# Side-chain replacements in an antibody Fv against an HxlR-type protein

A helical tyrosine, touched by two heavy-chain loops at once, marked the modelled binding site on the target, an HTH hxlR-type domain-containing protein from Bacteroidota.

Target sequence: MGKSNFKSEPGIERQLALQDALDILRGKWKILILRSLYLYGTMRFKDLLEASKNITPKVLSNELQQLELNLLITRTVNNTKPITVSYELTNHAIETLPVIKALIEFGLKHRKKIKDN

Starting Fv: VH: QVQLQQSGPRLVRPSQTLSLTCAISGDSLNAKRVAWSWIRQSPSRGLEWLGRTYYFADFTNDYAVSVKSRITVNPDTSRNQFTLQLNSVTPEDTALYYCAREAFHSTSTDNLVIDYWGQGTLVTVSS VL: QSALTQPASVSGSPGQSITISCTGTSSDVDKNFLVNWYQQHPDKAPKVLLYENSKRASGVSSRFSGSKSGNTASLTISGLQAEDQADYHCSSNSSDEGVVFGGGTKLTVL

Modelled complex:
């Protein structure tokens, strides 16, 4: 026989992975911030504030902190006058692009279904 | 400076496939914040956007409803060019064809702007 | 058929101001309606004048201005000059149809 390919709790691991992805990406803003950083590269806090219409600075700061804690962005303090803070995607965050694309595609299908009814 | 150079035949017979190529210089086909499109112009219908290709995770295509069943836009990153294929053409497909770049000009909107156009290729569909 | 309606032609004398309208008919257009404007001289490709209703593209004279009220966008050309004689096209982005163009407006400078 040799080794089998079973994992002791594969359904539980998949469920936890889904929960992790939802926890990391949930909310109105995290996916939009990641998309902006992909499209525009390194952005300052001010740039993200402008790109994320109607977000408050406090909410943006909290969202960025959560993305940093989950290793999706890197925060850099720049030696500018005045001092600025910049954000950019990590390599790990590139794994979110197919997810973002799938969400957009579903959203478009959903909007069409609602508009047609 | 971004330049779009078009090539392809100018006479196509009805029921055949119209095929045009657009070569890009000064930018990359898979660049962020841009899309690469085909637009045509005729006296009877004016300007008509036909479709685009753009890179986000992989290449995605959007097509105008009026031509969706007959059109393909093919990106070729190795040659930095993209092609239009329009199947089953009729004389009503006679038009001046442009390739173009669409780009975001603002971080606060998803408003694409057509900021570079090829030189145009007049394609006549006639037997 | 275009979802954006433009007048077929407008005319004006040098030094005057003229306005070209671009009216949408879709409810989605009213909510997220952003209009781009293109100028096209004879035998040339169009080039962008304005984007996002009112922002001027690089190198475009301040004589060109834009506005939007409700579902109608307007391009205004002040201090009309002979070289302004051209076709003018509006466009908007649509989630279902890509780029939608107006029918075009021929401006004649008398």
């Amino acid at each position: 026989m040799g080794k089998s390919n079973f994992k002791s709790e594969p359904g539980i691991e998949r469920q936890l992975a889904l929960q992790d992805a939802l926890d990391i990406l949930r909310g109105k803003w995290k996916i939009l911030i990641l998309r902006s950083l992909y499209l525009y590269g390194t952005m300052r806090f001010k740039d993200l504030l402008e790109a994320s219409k109607n977000i408050t600075p406090k909410v943006l700061s909290n969202e960025l902190q959560q993305l940093e804690l989950n290793l999706l962005i890197t925060r850099t303090v720049n030696n500018t006058k005045p001092i600025t803070v910049s954000y950019e995607l990590t390599n790990h965050a590139i794994e979110t692009l197919p997810v973002i694309k799938a969400l957009i595609e579903f959203g478009l299908k959903h909007r069409k279904k609602i508009k047609d009814n | 400076q971004v330049q779009l150079q078009q090539s392809g035949p100018r006479l196509v017979r009805p029921s055949q496939t119209l095929s045009l190529t657009c070569a890009i210089s000064g930018d990359s086909l898979n660049a962020k914040r841009v899309a690469w499109s085909w637009i045509r112009q005729s006296p009877s219908r004016g300007l008509e956007w036909l479709g685009r290709t753009y890179y986000f995770a992989d290449f995605t295509n959007d097509y105008a409803v009026s031509v969706k069943s007959r059109i393909t836009v093919n990106p070729d990153t190795s040659r930095n060019q993209f092609t239009l294929q329009l199947n089953s053409v009729t004389p009503e497909d006679t038009a001046l064809y442009y390739c173009a770049r669409e780009a975001f000009h603002s971080t606060s909107t998803d408003n694409l702007v057509i900021d570079y156009w090829g030189q145009g290729t007049l394609v006549t569909v006639s037997s | 058929q275009s979802a954006l309606t433009q007048p077929a032609s407008v005319s004006g004398s040098p030094g005057q101001s003229i306005t070209i309208s671009c009216t949408g008919t879709s409810s989605d257009v009213d909510k997220n309606f952003l209009v781009n404007w293109y100028q096209q001289h004879p035998d040339k490709a169009p080039k962008v004048l304005l984007y996002e209703n009112s922002k001027r593209a690089s190198g475009v004279s301040s004589r060109f201005s834009g506005s939007k009220s409700g579902n109608t966008a307007s391009l205004t050309i002040s201090g009309l000059q002979a070289e302004d004689q051209a076709d003018y096209h509006c466009s908007s982005n649509s989630s279902d149809e890509g780029v939608v163009f107006g029918g075009g407006t021929k401006l004649t400078v008398l």

All structures and binding changes came from computational prediction, not measurement. Binder residues carry the prefix H: (heavy) or L: (light) and are numbered sequentially along each chain; target residues have no prefix. Each mutant was compared with the parent sequence, the best design up to that point.

## F to L at position H:104

Carrying F to L at position H:104, the binder was predicted to bind better than the parent sequence. In CDR-H3, phenylalanine had grazed R35, L39 and Y40, and leucine grazed only the latter two. A salt bridge from L:D96 to K115 also disappeared, so the contacts did not explain the gain. The leucine was kept.

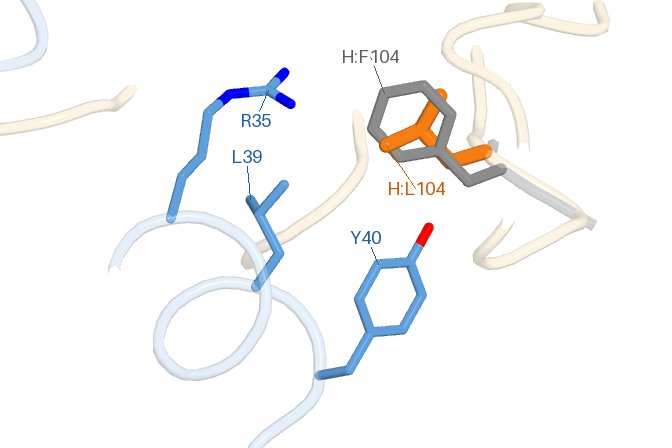
F to L at H:104 near R35, L39 and Y40, with the old side chain gray, the new one orange and target residues blue. These views use one predicted model apiece and draw its polar contacts as dashes; the text counts only contacts that most of the models share.

## K to F at position H:32

K to F at position H:32 rendered the binder far less potent in predicted binding. This CDR-H1 lysine had hydrogen-bonded to the Y38 backbone and rested against Y38 and L39. A phenylalanine side chain cannot donate that bond, a plausible cause, although the mutant could not be placed reliably.

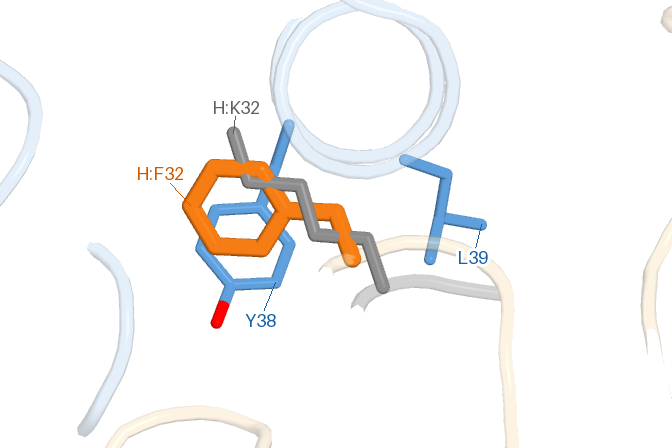
K to F at H:32, beside Y38 and L39.

## A to L at position H:57

When the binder carried A to L at position H:57, its predicted affinity rose. Leucine preserved the contacts of the CDR-H2 alanine with L97 and P98 and also reached K101. The added nonpolar surface probably outweighed the lost packing of H:F56 against R35 and H:T60 against K101. This replacement joined the parent sequence.

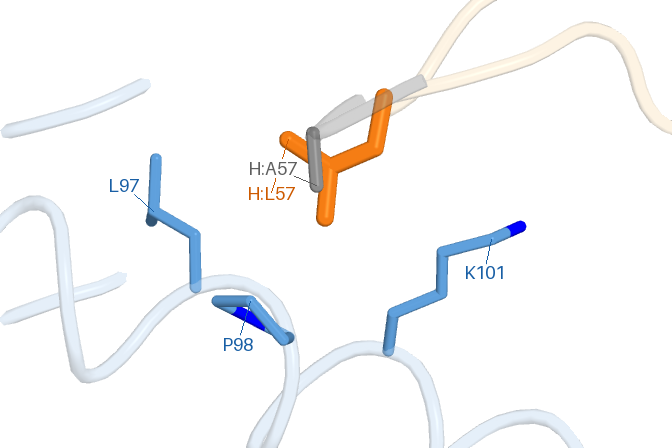
A to L at H:57, with L97, P98 and K101.

## L to Y at position H:104

With L to Y at position H:104, the binder was modelled as binding worse than the parent sequence. Tyrosine brushed R35 and Y40 instead of L39 and Y40, and H:T107 lost contact with A51. Like the earlier phenylalanine, it suggested that an aromatic ring suited this position less well than leucine.

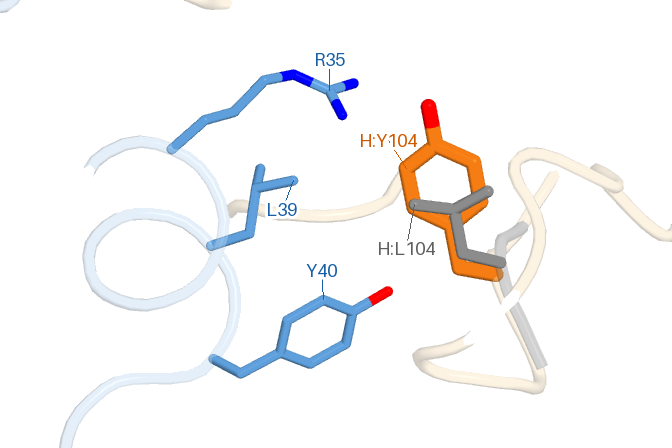
L to Y at H:104, near R35, L39 and Y40.

## L to W at position H:104 and S to N at position H:108

Together, L to W at position H:104 and S to N at position H:108 made predicted binding far weaker. The leucine had lightly touched L39 and Y40, and the serine E50 and A51. No dependable arrangement emerged for the mutant, and neither replacement could be blamed alone.

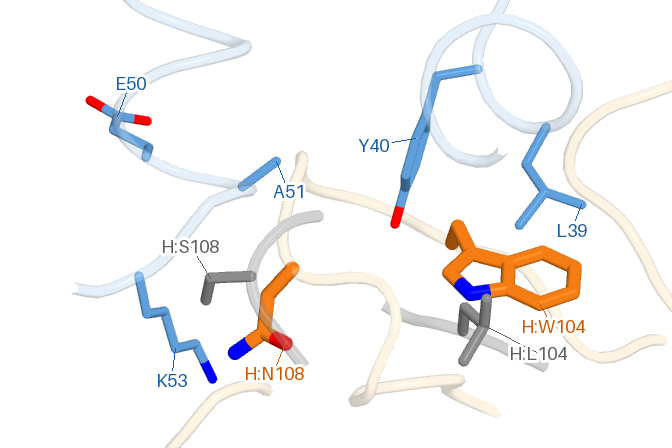
L to W at H:104 and S to N at H:108, with L39, Y40, E50, A51 and K53.

## L to I at position H:104 and D to S at position H:110

Once the binder carried L to I at position H:104 and D to S at position H:110, its computed affinity fell sharply. In CDR-H3, the aspartate's salt bridge to R35 gave way to a glancing contact from uncharged serine. Isoleucine skimmed only Y40, and H:T107 left A51. The missing charge pair was a likely cause, but was not tested separately.

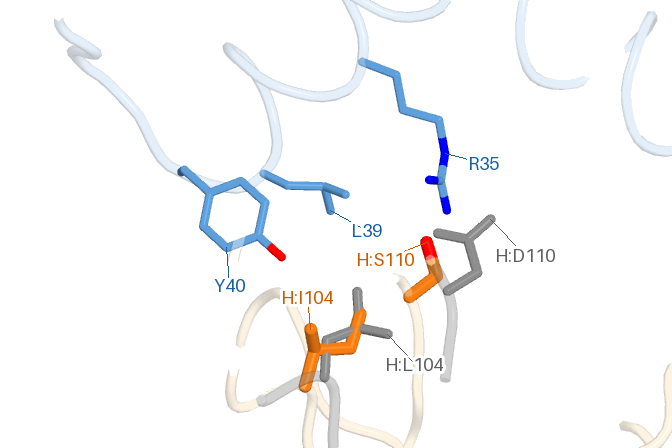
L to I at H:104 and D to S at H:110, near R35, L39 and Y40.

## R to L at position H:33

Carrying R to L at position H:33, the binder was expected to bind far worse than the parent sequence. Leucine retained the CDR-H1 arginine's packing against L39 and Y40 but could not hydrogen-bond to the L39 backbone. The H:S106 backbone bond to Y40 and the H:D110 salt bridge to R35 also vanished, suggesting that arginine helped hold CDR-H3 against the target.

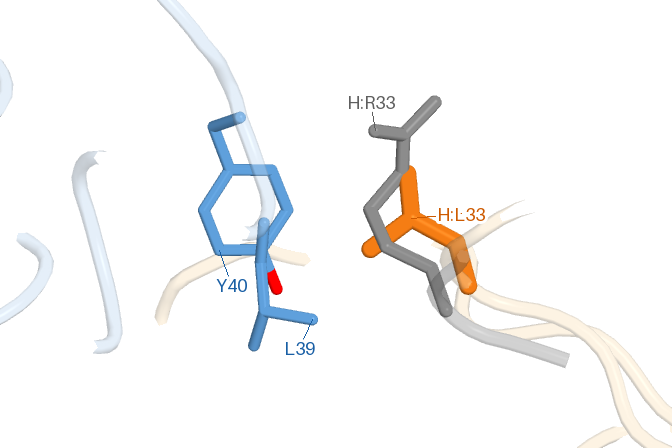
R to L at H:33, beside L39 and Y40.

## L to M at position H:104

L to M at position H:104 left the binder about equally potent in the prediction. Methionine settled against L39, whereas leucine had only grazed L39 and Y40. Either medium-sized nonpolar chain appeared acceptable, and the parent sequence retained leucine.

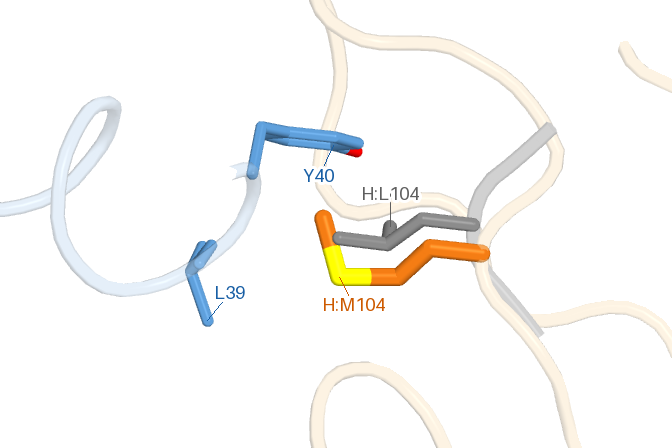
L to M at H:104, with L39 and Y40.

## K to M at position H:32

When the binder carried K to M at position H:32, its predicted affinity dropped steeply. Methionine still lay against Y38 but lacked lysine's hydrogen bond to that backbone. Elsewhere, H:F56 left L97, and a hydrogen bond from L:S95 to K115 broke. Because methionine roughly matches lysine in shape, the charged amino group was probably what mattered.

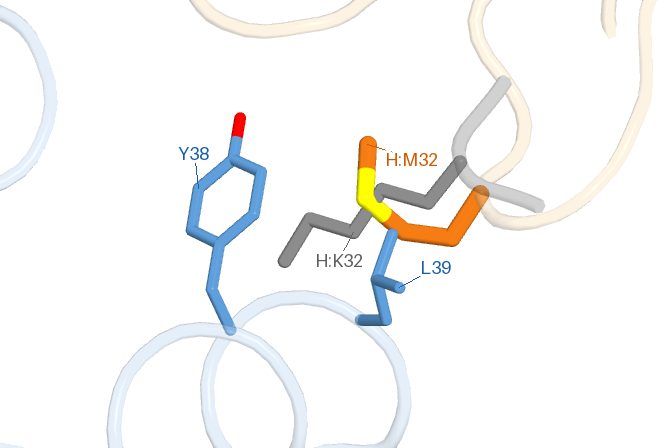
K to M at H:32, near Y38 and L39.

## D to S at position H:58 and S to I at position H:106

Bearing D to S at position H:58 and S to I at position H:106, the binder was predicted to bind worse than the parent sequence. The CDR-H2 salt bridge to K101 and the H:106 backbone bond to Y40 both dwindled to marginal contacts. The H:S108 backbone gained a bond to Y40, but H:T107 lost its packing there and H:D110 its salt bridge to R35. Either replacement could have been responsible.

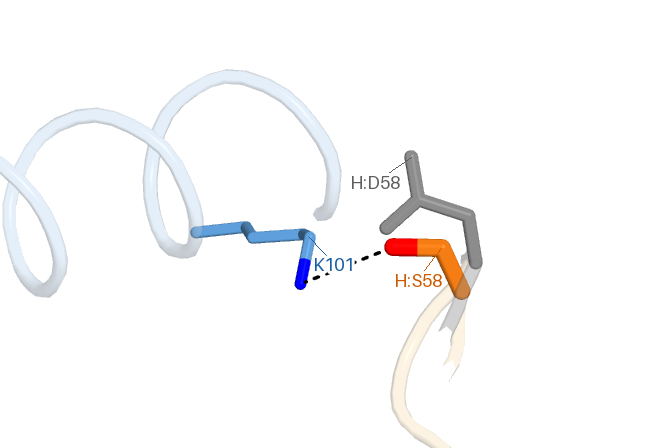
D to S at H:58, beside K101.

## L to S at position H:104 and T to N at position H:107

L to S at position H:104 with T to N at position H:107 rendered the modelled binder far less potent. Serine merely brushed Y40, losing leucine's light touch on L39, while asparagine kept threonine's contact with Y40 but not A51. Both replacements removed nonpolar surface from CDR-H3, which may have contributed.

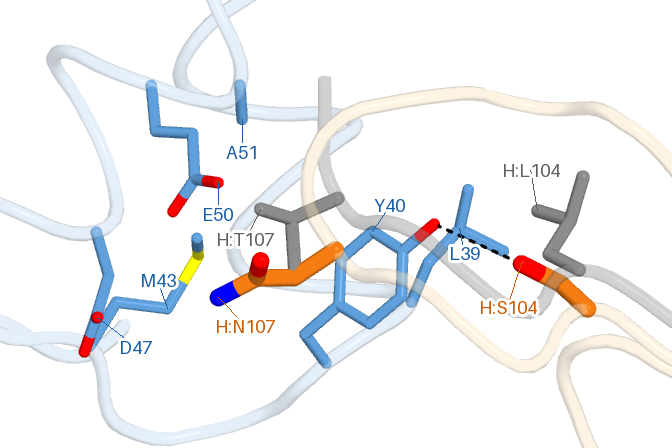
L to S at H:104 and T to N at H:107, with L39, Y40, M43, D47, E50 and A51.

## T to I at position H:107 and S to Y at position L:95

Given T to I at position H:107 and S to Y at position L:95, the binder's computed affinity rose. Isoleucine extended threonine's contacts with Y40 and A51 to M43, D47 and E50, and H:S108 came to rest on E50. In CDR-L3, tyrosine exchanged serine's hydrogen bond to K115 for one to the R111 backbone and lay along R111, K112 and K115. Broader packing at either site could have helped, and both replacements were carried forward.

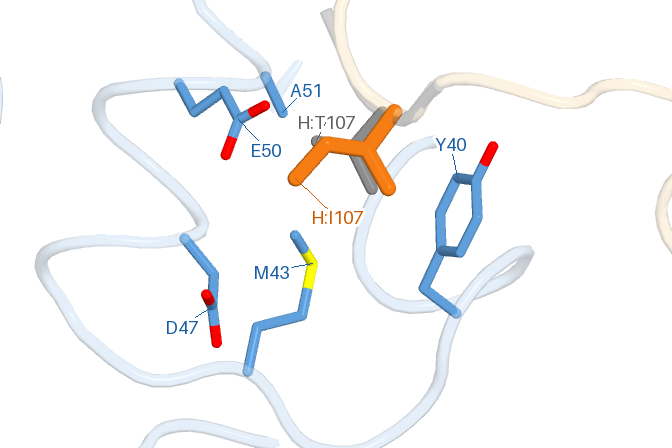
T to I at H:107, among Y40, M43, D47, E50 and A51.

## T to F at position H:60

Carrying T to F at position H:60, the binder was expected to bind worse than the parent sequence. The CDR-H2 threonine had scarcely reached K101, whereas phenylalanine covered K101, I104, E105 and L108. However, K101 lost its salt bridge with H:D58 and its hydrogen bond to the H:F56 backbone. The new packing apparently did not repay those polar losses.

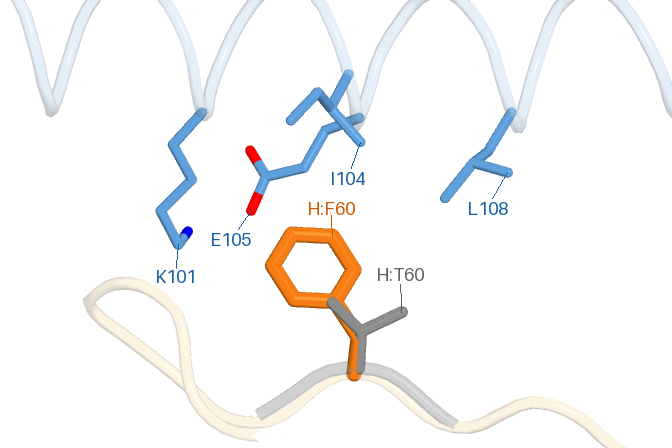
T to F at H:60 near K101, I104, E105 and L108, with the old binder laid onto the new pose.

## K to D at position L:31 and Y to F at position L:95

K to D at position L:31 with Y to F at position L:95 rendered the binder more potent in predicted binding. Neither residue at L:31, in CDR-L1, contacted the target consistently. Phenylalanine gave up tyrosine's bond to the R111 backbone, kept its packing and added L108, while L:D96 gained packing and a salt bridge with K112. Extra negative charge may have suited this basic patch, but the two effects were not separated. Both replacements were kept.

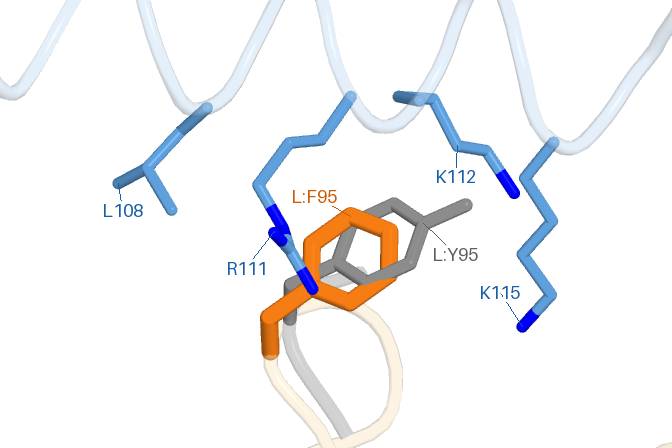
Y to F at L:95, with L108, R111, K112 and K115.

## What the predictions favored

The best design combined H:L57, H:L104, H:I107, L:D31 and L:F95. Its interface was modelled with confidence, and it was predicted to bind far better than the starting Fv.

Final Fv: VH: QVQLQQSGPRLVRPSQTLSLTCAISGDSLNAKRVAWSWIRQSPSRGLEWLGRTYYFLDFTNDYAVSVKSRITVNPDTSRNQFTLQLNSVTPEDTALYYCAREALHSISTDNLVIDYWGQGTLVTVSS VL: QSALTQPASVSGSPGQSITISCTGTSSDVDDNFLVNWYQQHPDKAPKVLLYENSKRASGVSSRFSGSKSGNTASLTISGLQAEDQADYHCSSNSFDEGVVFGGGTKLTVL

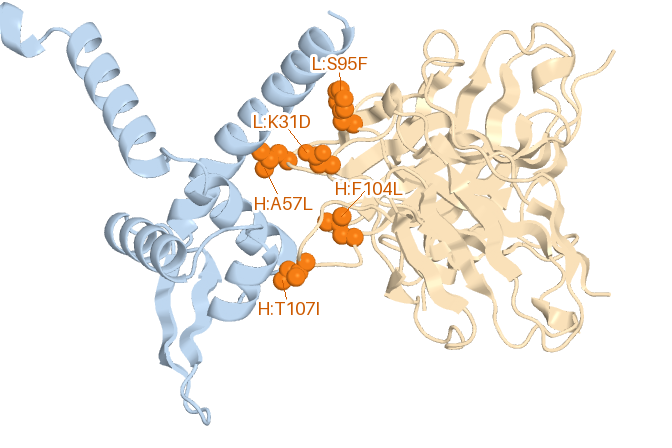
The final complex, with the target pale blue, the binder pale orange and side chains differing from the start as orange spheres.

The predictions favored long, basic hydrogen-bond donors, H:K32 and H:R33, against the backbone of Y38 and L39. Acidic partners met the target's positive charges: H:D110 for R35, H:D58 for K101, and L:D96 for K112 and K115, although none was varied alone. The H:S106 backbone held Y40.

Around these polar contacts, the preferred packing came from leucine at H:57 over L97 and P98, beside the unchanged H:F56 ring, and from a medium-sized, nonaromatic, nonpolar chain at H:104. Paired replacements also supported isoleucine at H:107, near Y40 and M43, and an aromatic ring at L:95, against the helix bearing L108 and K115. The changes to avoid were nonpolar replacements at H:32 or H:33, rings at H:104, and bulk at H:60 that disturbed the polar contacts of K101.